The target is ribonuclease VapC from Pseudomonadota, a member of a family of toxins from bacterial toxin-antitoxin systems. Its site consists of helices and a short loop, with hydrophobic side chains flanked by charged ones.

Target sequence: MILVDTNVWSEAFRPRPDEGVRAWAAANADGMWLSTIVIGELLSGVALMPHGKRREAITAGYDELIASYGTRIAAFDLDAARRYGEVLAFLEAAGRNPGTADAQIAATALARGMALATRNIRDFKGLGLTLIDPWQG

The binder is a nanobody with this starting sequence: DVQLVESGGGLVQPGGSLRLSCAASGRTDSTYNMGWFRQAPGKEREFIGAIDSVFGIKYYALSEKGRFTISRDNSKNTLYLQMNSLRPEDTAVYYCAASRDFTFDAEEFDYWGQGTLVTVSS

Predicted structure:
């Protein structure tokens, strides 16, 4: 089971998406999970866009993504919240500040025993997570 | 240099169903977003739906939800459009399109098929 970070999901909507990410997603499709924290970041990002056709298209994309993953959405629940304090303390002691959302995503992955797929593996090193960089294959 | 060829158009009665196909050739790796458009006489080209190139997620114009279904068979490099409950206002030339960038805007699609005519009439 692989919890997939915001930057991986949003690759579908970038100009010229990375072929390595596409191939990785195809190979791991049955094991990929959304986080409720990731969903919040995706939806907030599009909500801050100017009104127009592009905003509407990306909003529809995220709505369909969420609908497709109905049974594979990991909530930031009580178990994740218990891990969150430990994660934040570790990152602070390591001199890292990846932000509240990143700490909550990491805590969710730890609580569920999931690997984390992300572009920014450096932000999460040392937390005891299995880390995957889909850009590196 | 992707080439797209639509097929499966024809005459169908109101309430009927039709399945369109779009065969892709040339640079046929799965790096393209693919979609369907239609153009009725005297109207602008209208977006029907698309499949993104990364996760294979399907997107539909709001007016078409529930009646039309898009699917893709990567092993055959073929995009499909299943149309159910057809009405006379669905009469149009149906186009397959492909783009490297994610979009619903016809002007941003890089490659187009020649179109297949669907006529819905009693």
């Amino acid at each position: 089971m692989i919890l997939v970070d915001t930057n991986v999901w949003s690759e579908a909507f970038r100009p010229r998406p990375d072929e390595g990410v596409r191939a990785w997603a195809a190979a791991n499709a049955d094991g990929m999970w959304l986080s409720t924290i990731v969903i919040g970041e995706l939806l907030s990002g599009v909500a801050l866009m100017p009104h127009g056709k592009r905003r509407e298209a990306i909003t529809a994309g995220y709505d369909e993504l969420i609908a497709s993953y109905g049974t594979r959405i990991a909530a930031f629940d009580l178990d994740a919240a218990r891990r969150y304090g430990e994660v934040l303390a570790f990152l602070e002691a390591a001199g890292r500040n990846p932000g509240t959302a990143d700490a909550q995503i990491a805590a969710t992955a730890l609580a569920r025993g999931m690997a984390l797929a992300t572009r920014n593996i450096r932000d999460f090193k040392g937390l005891g997570l299995t880390l995957i960089d889909p850009w590196q294959g | 240099d992707v080439q797209l060829v639509e097929s499966g158009g024809g005459l169908v009665q109101p309430g009927g169903s039709l399945r369109l196909s779009c065969a892709a050739s040339g640079r046929t790796d799965s790096t393209y977003n693919m979609g369907w458009f239609r153009q009725a006489p005297g109207k602008e080209r209208e977006f029907i739906g698309a499949i993104d190139s990364v996760f294979g997620i399907k997107y539909y114009a709001l007016s078409e939800k529930g009646r039309f279904t898009i699917s893709r068979d990567n092993s055959k490099n073929t995009l499909y459009l299943q149309m159910n409950s057809l009405r006379p206002e669905d009469t149009a030339v149906y186009y397959c399109a492909a783009s490297r960038d994610f979009t619903f805007d016809a002007e941003e699609f890089d490659y187009w098929g020649q179109g297949t005519l669907v006529t819905v009439s009693s």

Residues are numbered sequentially along each chain, not by an antibody scheme. All structures and binding outcomes here come from computation rather than measurement.

Initially, the binder's CDR1 loop lies beside target Glu19 and Arg22. CDR2 covers a largely hydrophobic surface that includes target Trp9, Ala12, Phe13 and Leu65, while CDR3 reaches target Phe13, Pro15, Arg16 and Ala57. Each mutant makes a replacement in the best design so far and is compared with that design.

The first mutant, p.Thr31Ser in CDR1, is predicted to leave binding about the same. Threonine packs against target Glu19, whereas serine rests against target Arg22 and hydrogen-bonds to it. The exchange of partners appears even, and the starting design is retained.

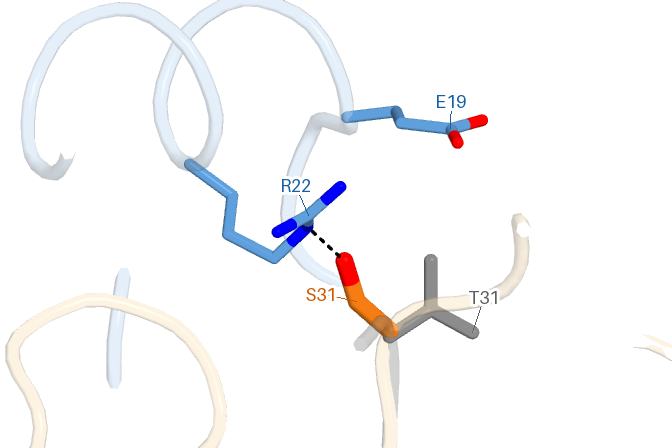
The p.Thr31Ser replacement, with the old side chain in gray, the new one in orange, and target Glu19 and Arg22 in blue. Dashes in these pictures mark polar contacts in a single prediction; the description keeps to bonds found in a majority of the models.

In CDR2, p.Ile57Arg is expected to hurt binding severely. Isoleucine lies against target Glu64 and Leu65, but the arginine cannot be placed reliably, so its contacts are unknown. A long, charged side chain may be a poor substitute for compact hydrophobic packing here.

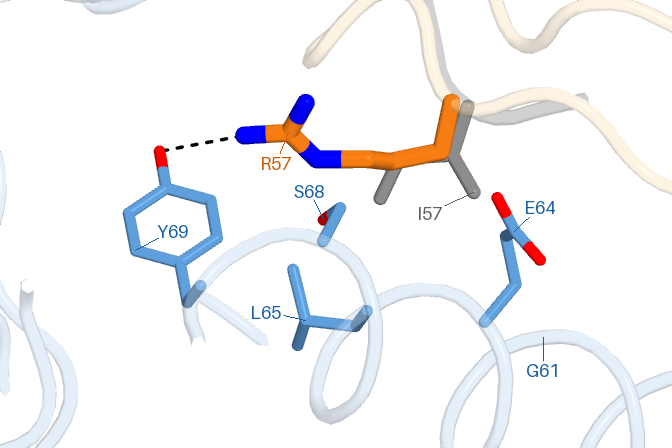
The p.Ile57Arg replacement with target Gly61, Glu64, Leu65, Ser68 and Tyr69.

The CDR1 replacement p.Asp29Phe is predicted to improve binding. Aspartate sits near the similarly negative target Glu19, while phenylalanine finds no lasting partner, so the benefit may come from relieving repulsion.

Contacts also shift elsewhere. Binder Ser53 gains a hydrogen bond to target Arg22, and binder Tyr59 and Phe104 gain packing against target Ile58 and Arg54, respectively. Binder Ile57, Tyr59 and Phe102 lose their respective contacts with target Glu64, Ala60 and Ala57. This mutant becomes the best design so far.

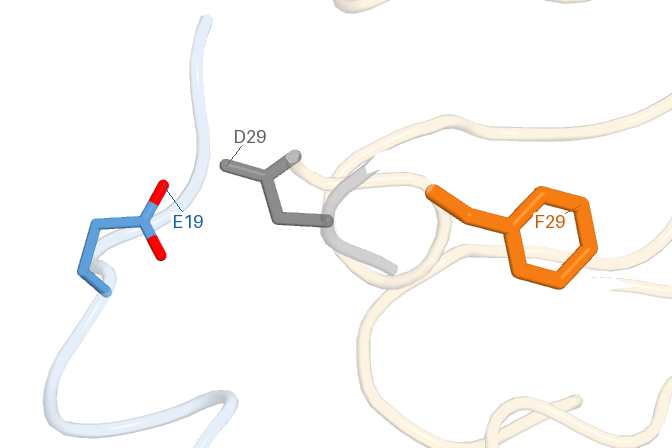
The p.Asp29Phe replacement with target Glu19.

With Phe29 carried forward, p.Ile57Tyr in CDR2 is predicted to impair binding. Tyrosine keeps isoleucine's contacts with target Gly61 and Leu65, adds target Ala12, Phe13 and Tyr62, and hydrogen-bonds to the backbone of target Trp9. Among other shifts, however, binder Tyr59 leaves target Phe13 and Ile58 for Glu56, and the hydrogen bond to target Arg22 passes from binder Ser53 to Ser30. The larger ring may disturb its neighbors more than its own contacts repay, and Ile57 stays.

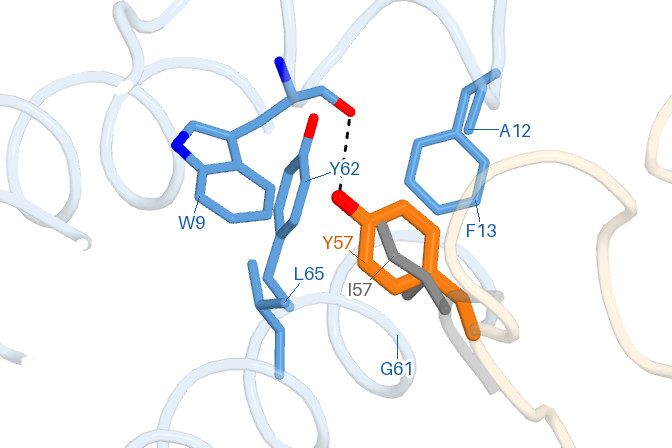
The p.Ile57Tyr replacement among target Trp9, Ala12, Phe13, Gly61, Tyr62 and Leu65.

Reversing a CDR3 charge with p.Asp101Lys is expected to make little difference. Aspartate only grazes target Pro15 and Arg16. Lysine packs against that proline, and binder Arg100 no longer holds its charge near target Arg16. Neither change seems to matter much, and the replacement is not kept.

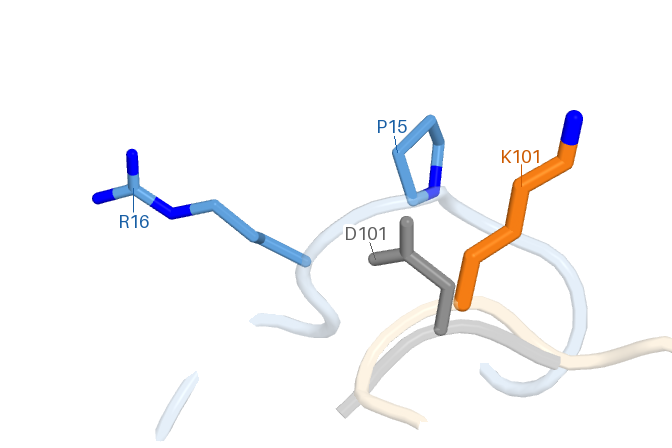
The p.Asp101Lys replacement beside target Pro15 and Arg16.

Also in CDR3, p.Phe104Tyr is expected to hurt. Phenylalanine rests on target Arg54, Ala57 and Ile58, whereas tyrosine trades Ile58 for target Lys53. Binder Tyr59 also loses target Phe13 and Ile58, although binder Ile57 picks up the former. Accommodating the hydroxyl may loosen this hydrophobic cluster.

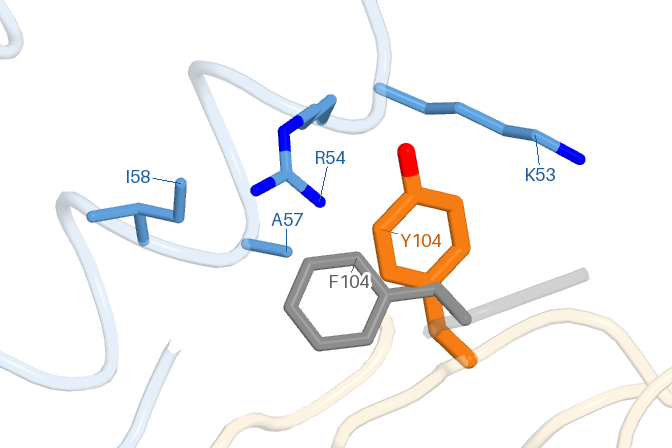
The p.Phe104Tyr replacement with target Lys53, Arg54, Ala57 and Ile58.

Predicted binding holds steady with p.Thr31Gln in CDR1. Threonine, which touches target Arg22 in the best design so far, gives way to a glutamine that packs against target Glu19 and hydrogen-bonds to it. Competition from water may leave such a bond with little net value.

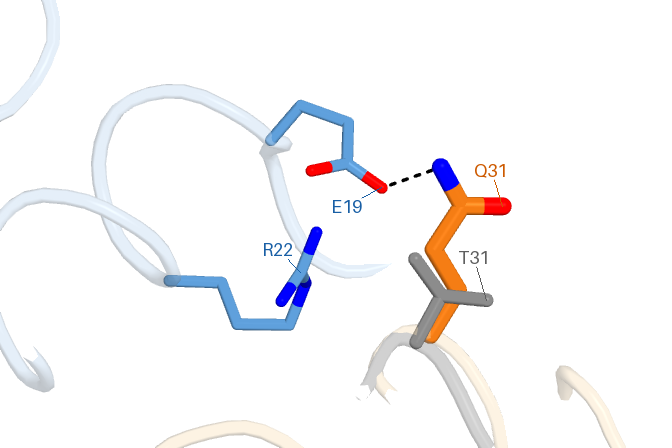
The p.Thr31Gln replacement near target Glu19 and Arg22.

At the same position, p.Thr31Val is expected neither to help nor to hurt. Valine has threonine's shape without its hydroxyl and only brushes target Glu19 and Arg22. Threonine's packing against that arginine therefore seems dispensable, but nothing is gained and Thr31 remains.

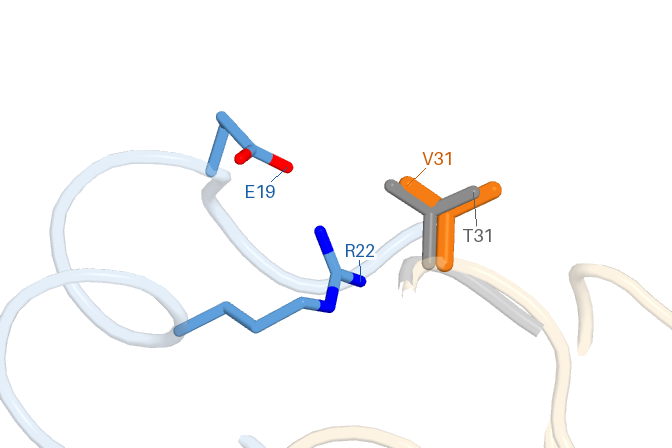
The p.Thr31Val replacement near target Glu19 and Arg22.

The CDR3 mutant p.Arg100Phe is predicted to bind about as well as the best design so far. Both side chains lie against target Arg16, and phenylalanine does so without bringing positive charges together. The contacts do not explain why this brings no benefit, and Arg100 is retained.

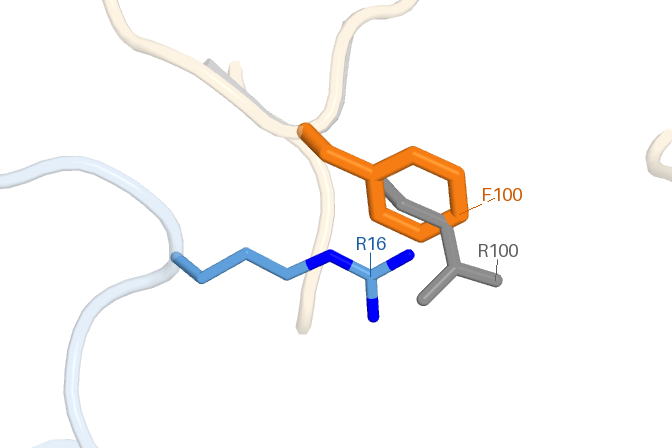
The p.Arg100Phe replacement beside target Arg16.

Nearby in CDR3, p.Phe102Leu is predicted to improve binding greatly. Phenylalanine contacts target Phe13 and Arg54, whereas leucine keeps only Phe13, and Leu62 in the binder's framework gains contact with target Glu56. A smaller, branched hydrophobic side chain may let the surfaces settle together better, although the contacts alone do not explain so large an effect. This mutant becomes the best design so far.

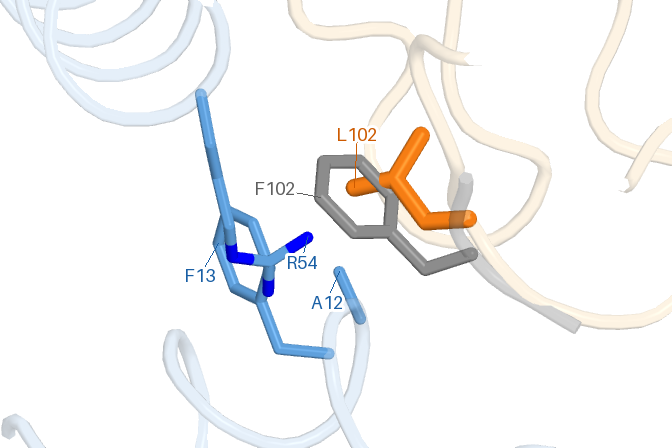
The p.Phe102Leu replacement with target Ala12, Phe13 and Arg54.

In the binder now carrying Phe29 and Leu102, p.Ser53Ala in CDR2 leaves predicted binding essentially unchanged. Serine's hydrogen bond to target Arg22 disappears, and alanine scarcely reaches that residue. The bond evidently contributes little, though Ser53 stays.

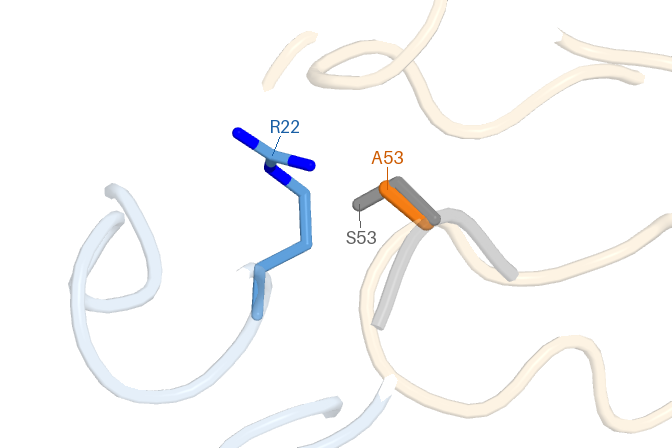
The p.Ser53Ala replacement near target Arg22.

The CDR1 replacement p.Ser30Asp is expected to be neutral. Serine makes only glancing contact with target Arg22, while aspartate forms a salt bridge with it. That gain may be offset, since binder Ser53 loses its hydrogen bond to the same arginine and binder Leu62 parts from target Glu56.

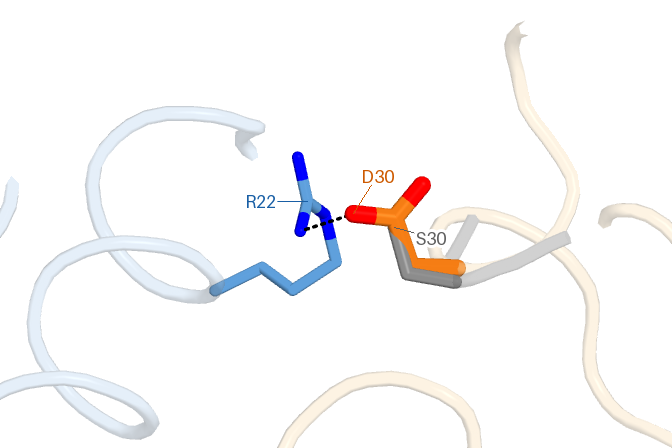
The p.Ser30Asp replacement beside target Arg22.

For p.Ser30Ile, the prediction is again no appreciable change. Isoleucine packs against target Arg22, which serine hardly touches. Neither charge pairing nor hydrophobic packing seems to gain anything from this position, so Ser30 remains.

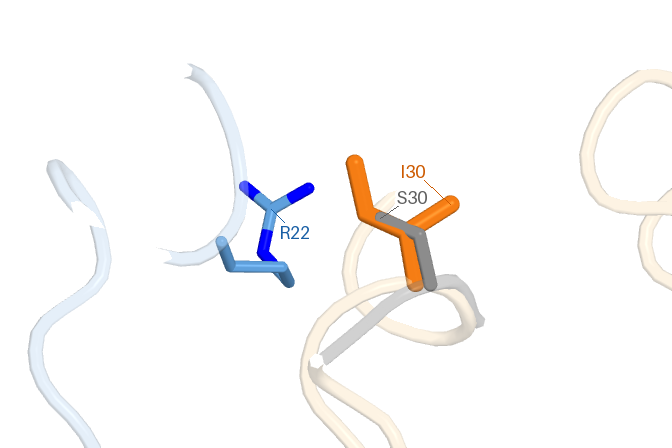
The p.Ser30Ile replacement beside target Arg22.

In CDR2, p.Lys58Pro is predicted to impair binding. Lysine skims target Ala60, Gly61 and Glu64, and proline packs against Glu64, so the contacts offer no clear cause. Proline restricts the backbone and removes an amide hydrogen, which may strain the segment between binder Ile57 and Tyr59.

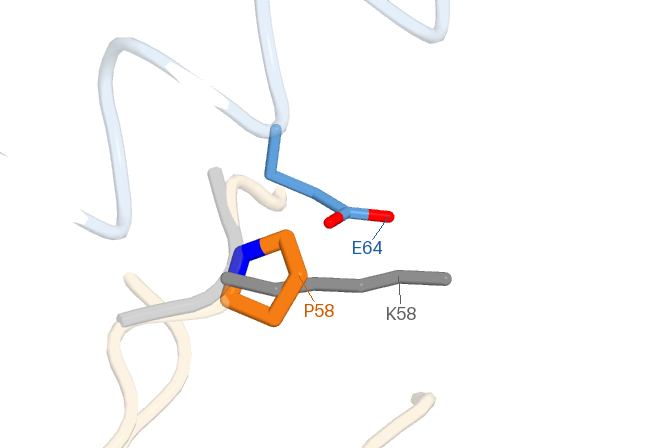
The p.Lys58Pro replacement with target Glu64.

The CDR3 replacement p.Phe104Val is expected to hurt binding badly. Like tyrosine, valine keeps target Arg54 and Ala57 but exchanges Ile58 for Lys53. A new hydrogen bond from the backbone of binder Leu102 to target Arg54 does not compensate. Since both a larger and a smaller side chain lose target Ile58 and fare worse, reaching it is probably important.

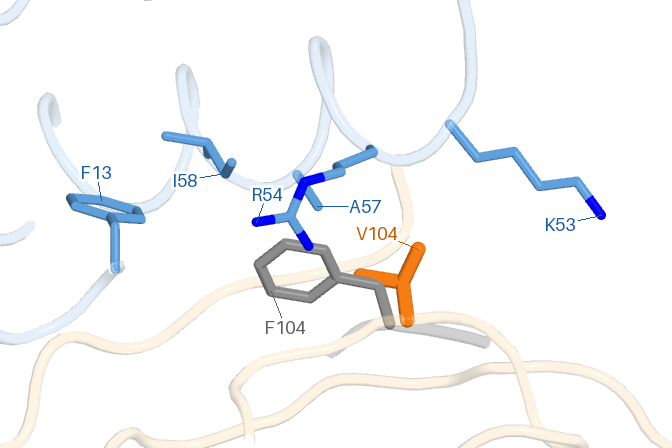
The p.Phe104Val replacement with target Phe13, Lys53, Arg54, Ala57 and Ile58.

Adding a hydroxyl in CDR2 through p.Phe55Tyr has little predicted effect. Either ring nestles among target Val8, Trp9, Ala12, Ala25 and Met32. Tyrosine adds a hydrogen bond to the backbone of target Val8, while binder Asp52 loses contact with target Ala12. The bond may only repay the cost of taking the hydroxyl out of water, and Phe55 is retained.

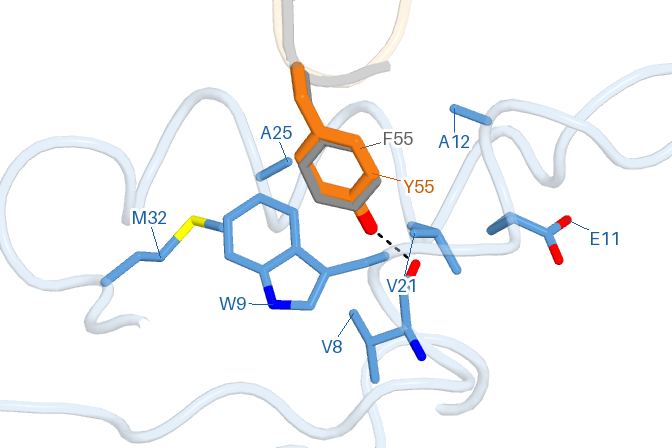
The p.Phe55Tyr replacement among target Val8, Trp9, Glu11, Ala12, Val21, Ala25 and Met32.

The best design overall is p.Asp29Phe/p.Phe102Leu. It is predicted to bind far better than the starting nanobody, and its interface is modelled with confidence.

Final sequence: DVQLVESGGGLVQPGGSLRLSCAASGRTFSTYNMGWFRQAPGKEREFIGAIDSVFGIKYYALSEKGRFTISRDNSKNTLYLQMNSLRPEDTAVYYCAASRDLTFDAEEFDYWGQGTLVTVSS

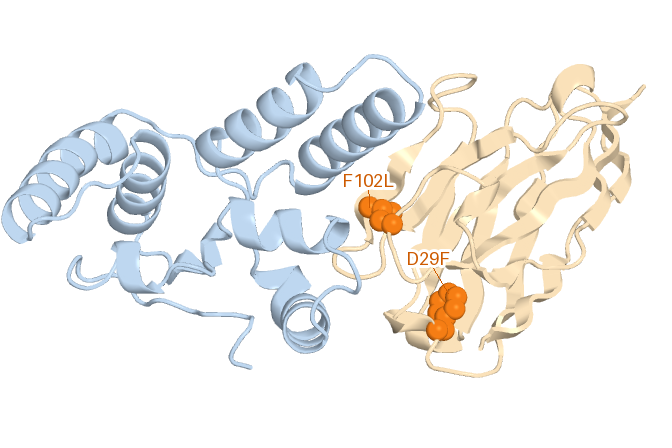
The final complex, with the target in pale blue, the binder in pale orange and the side chains of p.Asp29Phe/p.Phe102Leu as orange spheres.

Against this target, the predictions favor closely fitted hydrophobic packing from CDR2 and CDR3. Binder position 55 suits an aromatic ring, either phenylalanine or tyrosine, against the patch around target Trp9. Position 57 favors isoleucine against target Leu65, position 102 favors leucine over phenylalanine against target Phe13, and position 104 favors a phenylalanine that reaches target Ile58. Binder Val54 and Tyr59 share in this packing, although neither is tested by replacement.

At binder position 29, phenylalanine is preferred to aspartate, perhaps simply because it puts no negative charge beside target Glu19. Binder positions 30, 31, 53, 100 and 101 tolerate the replacements tried, but gain nothing from them, even where a hydrogen bond or salt bridge forms. The predictions argue against arginine or tyrosine at 57, proline at 58, and tyrosine or valine at 104, and more generally against adding contacts at the expense of the existing hydrophobic fit.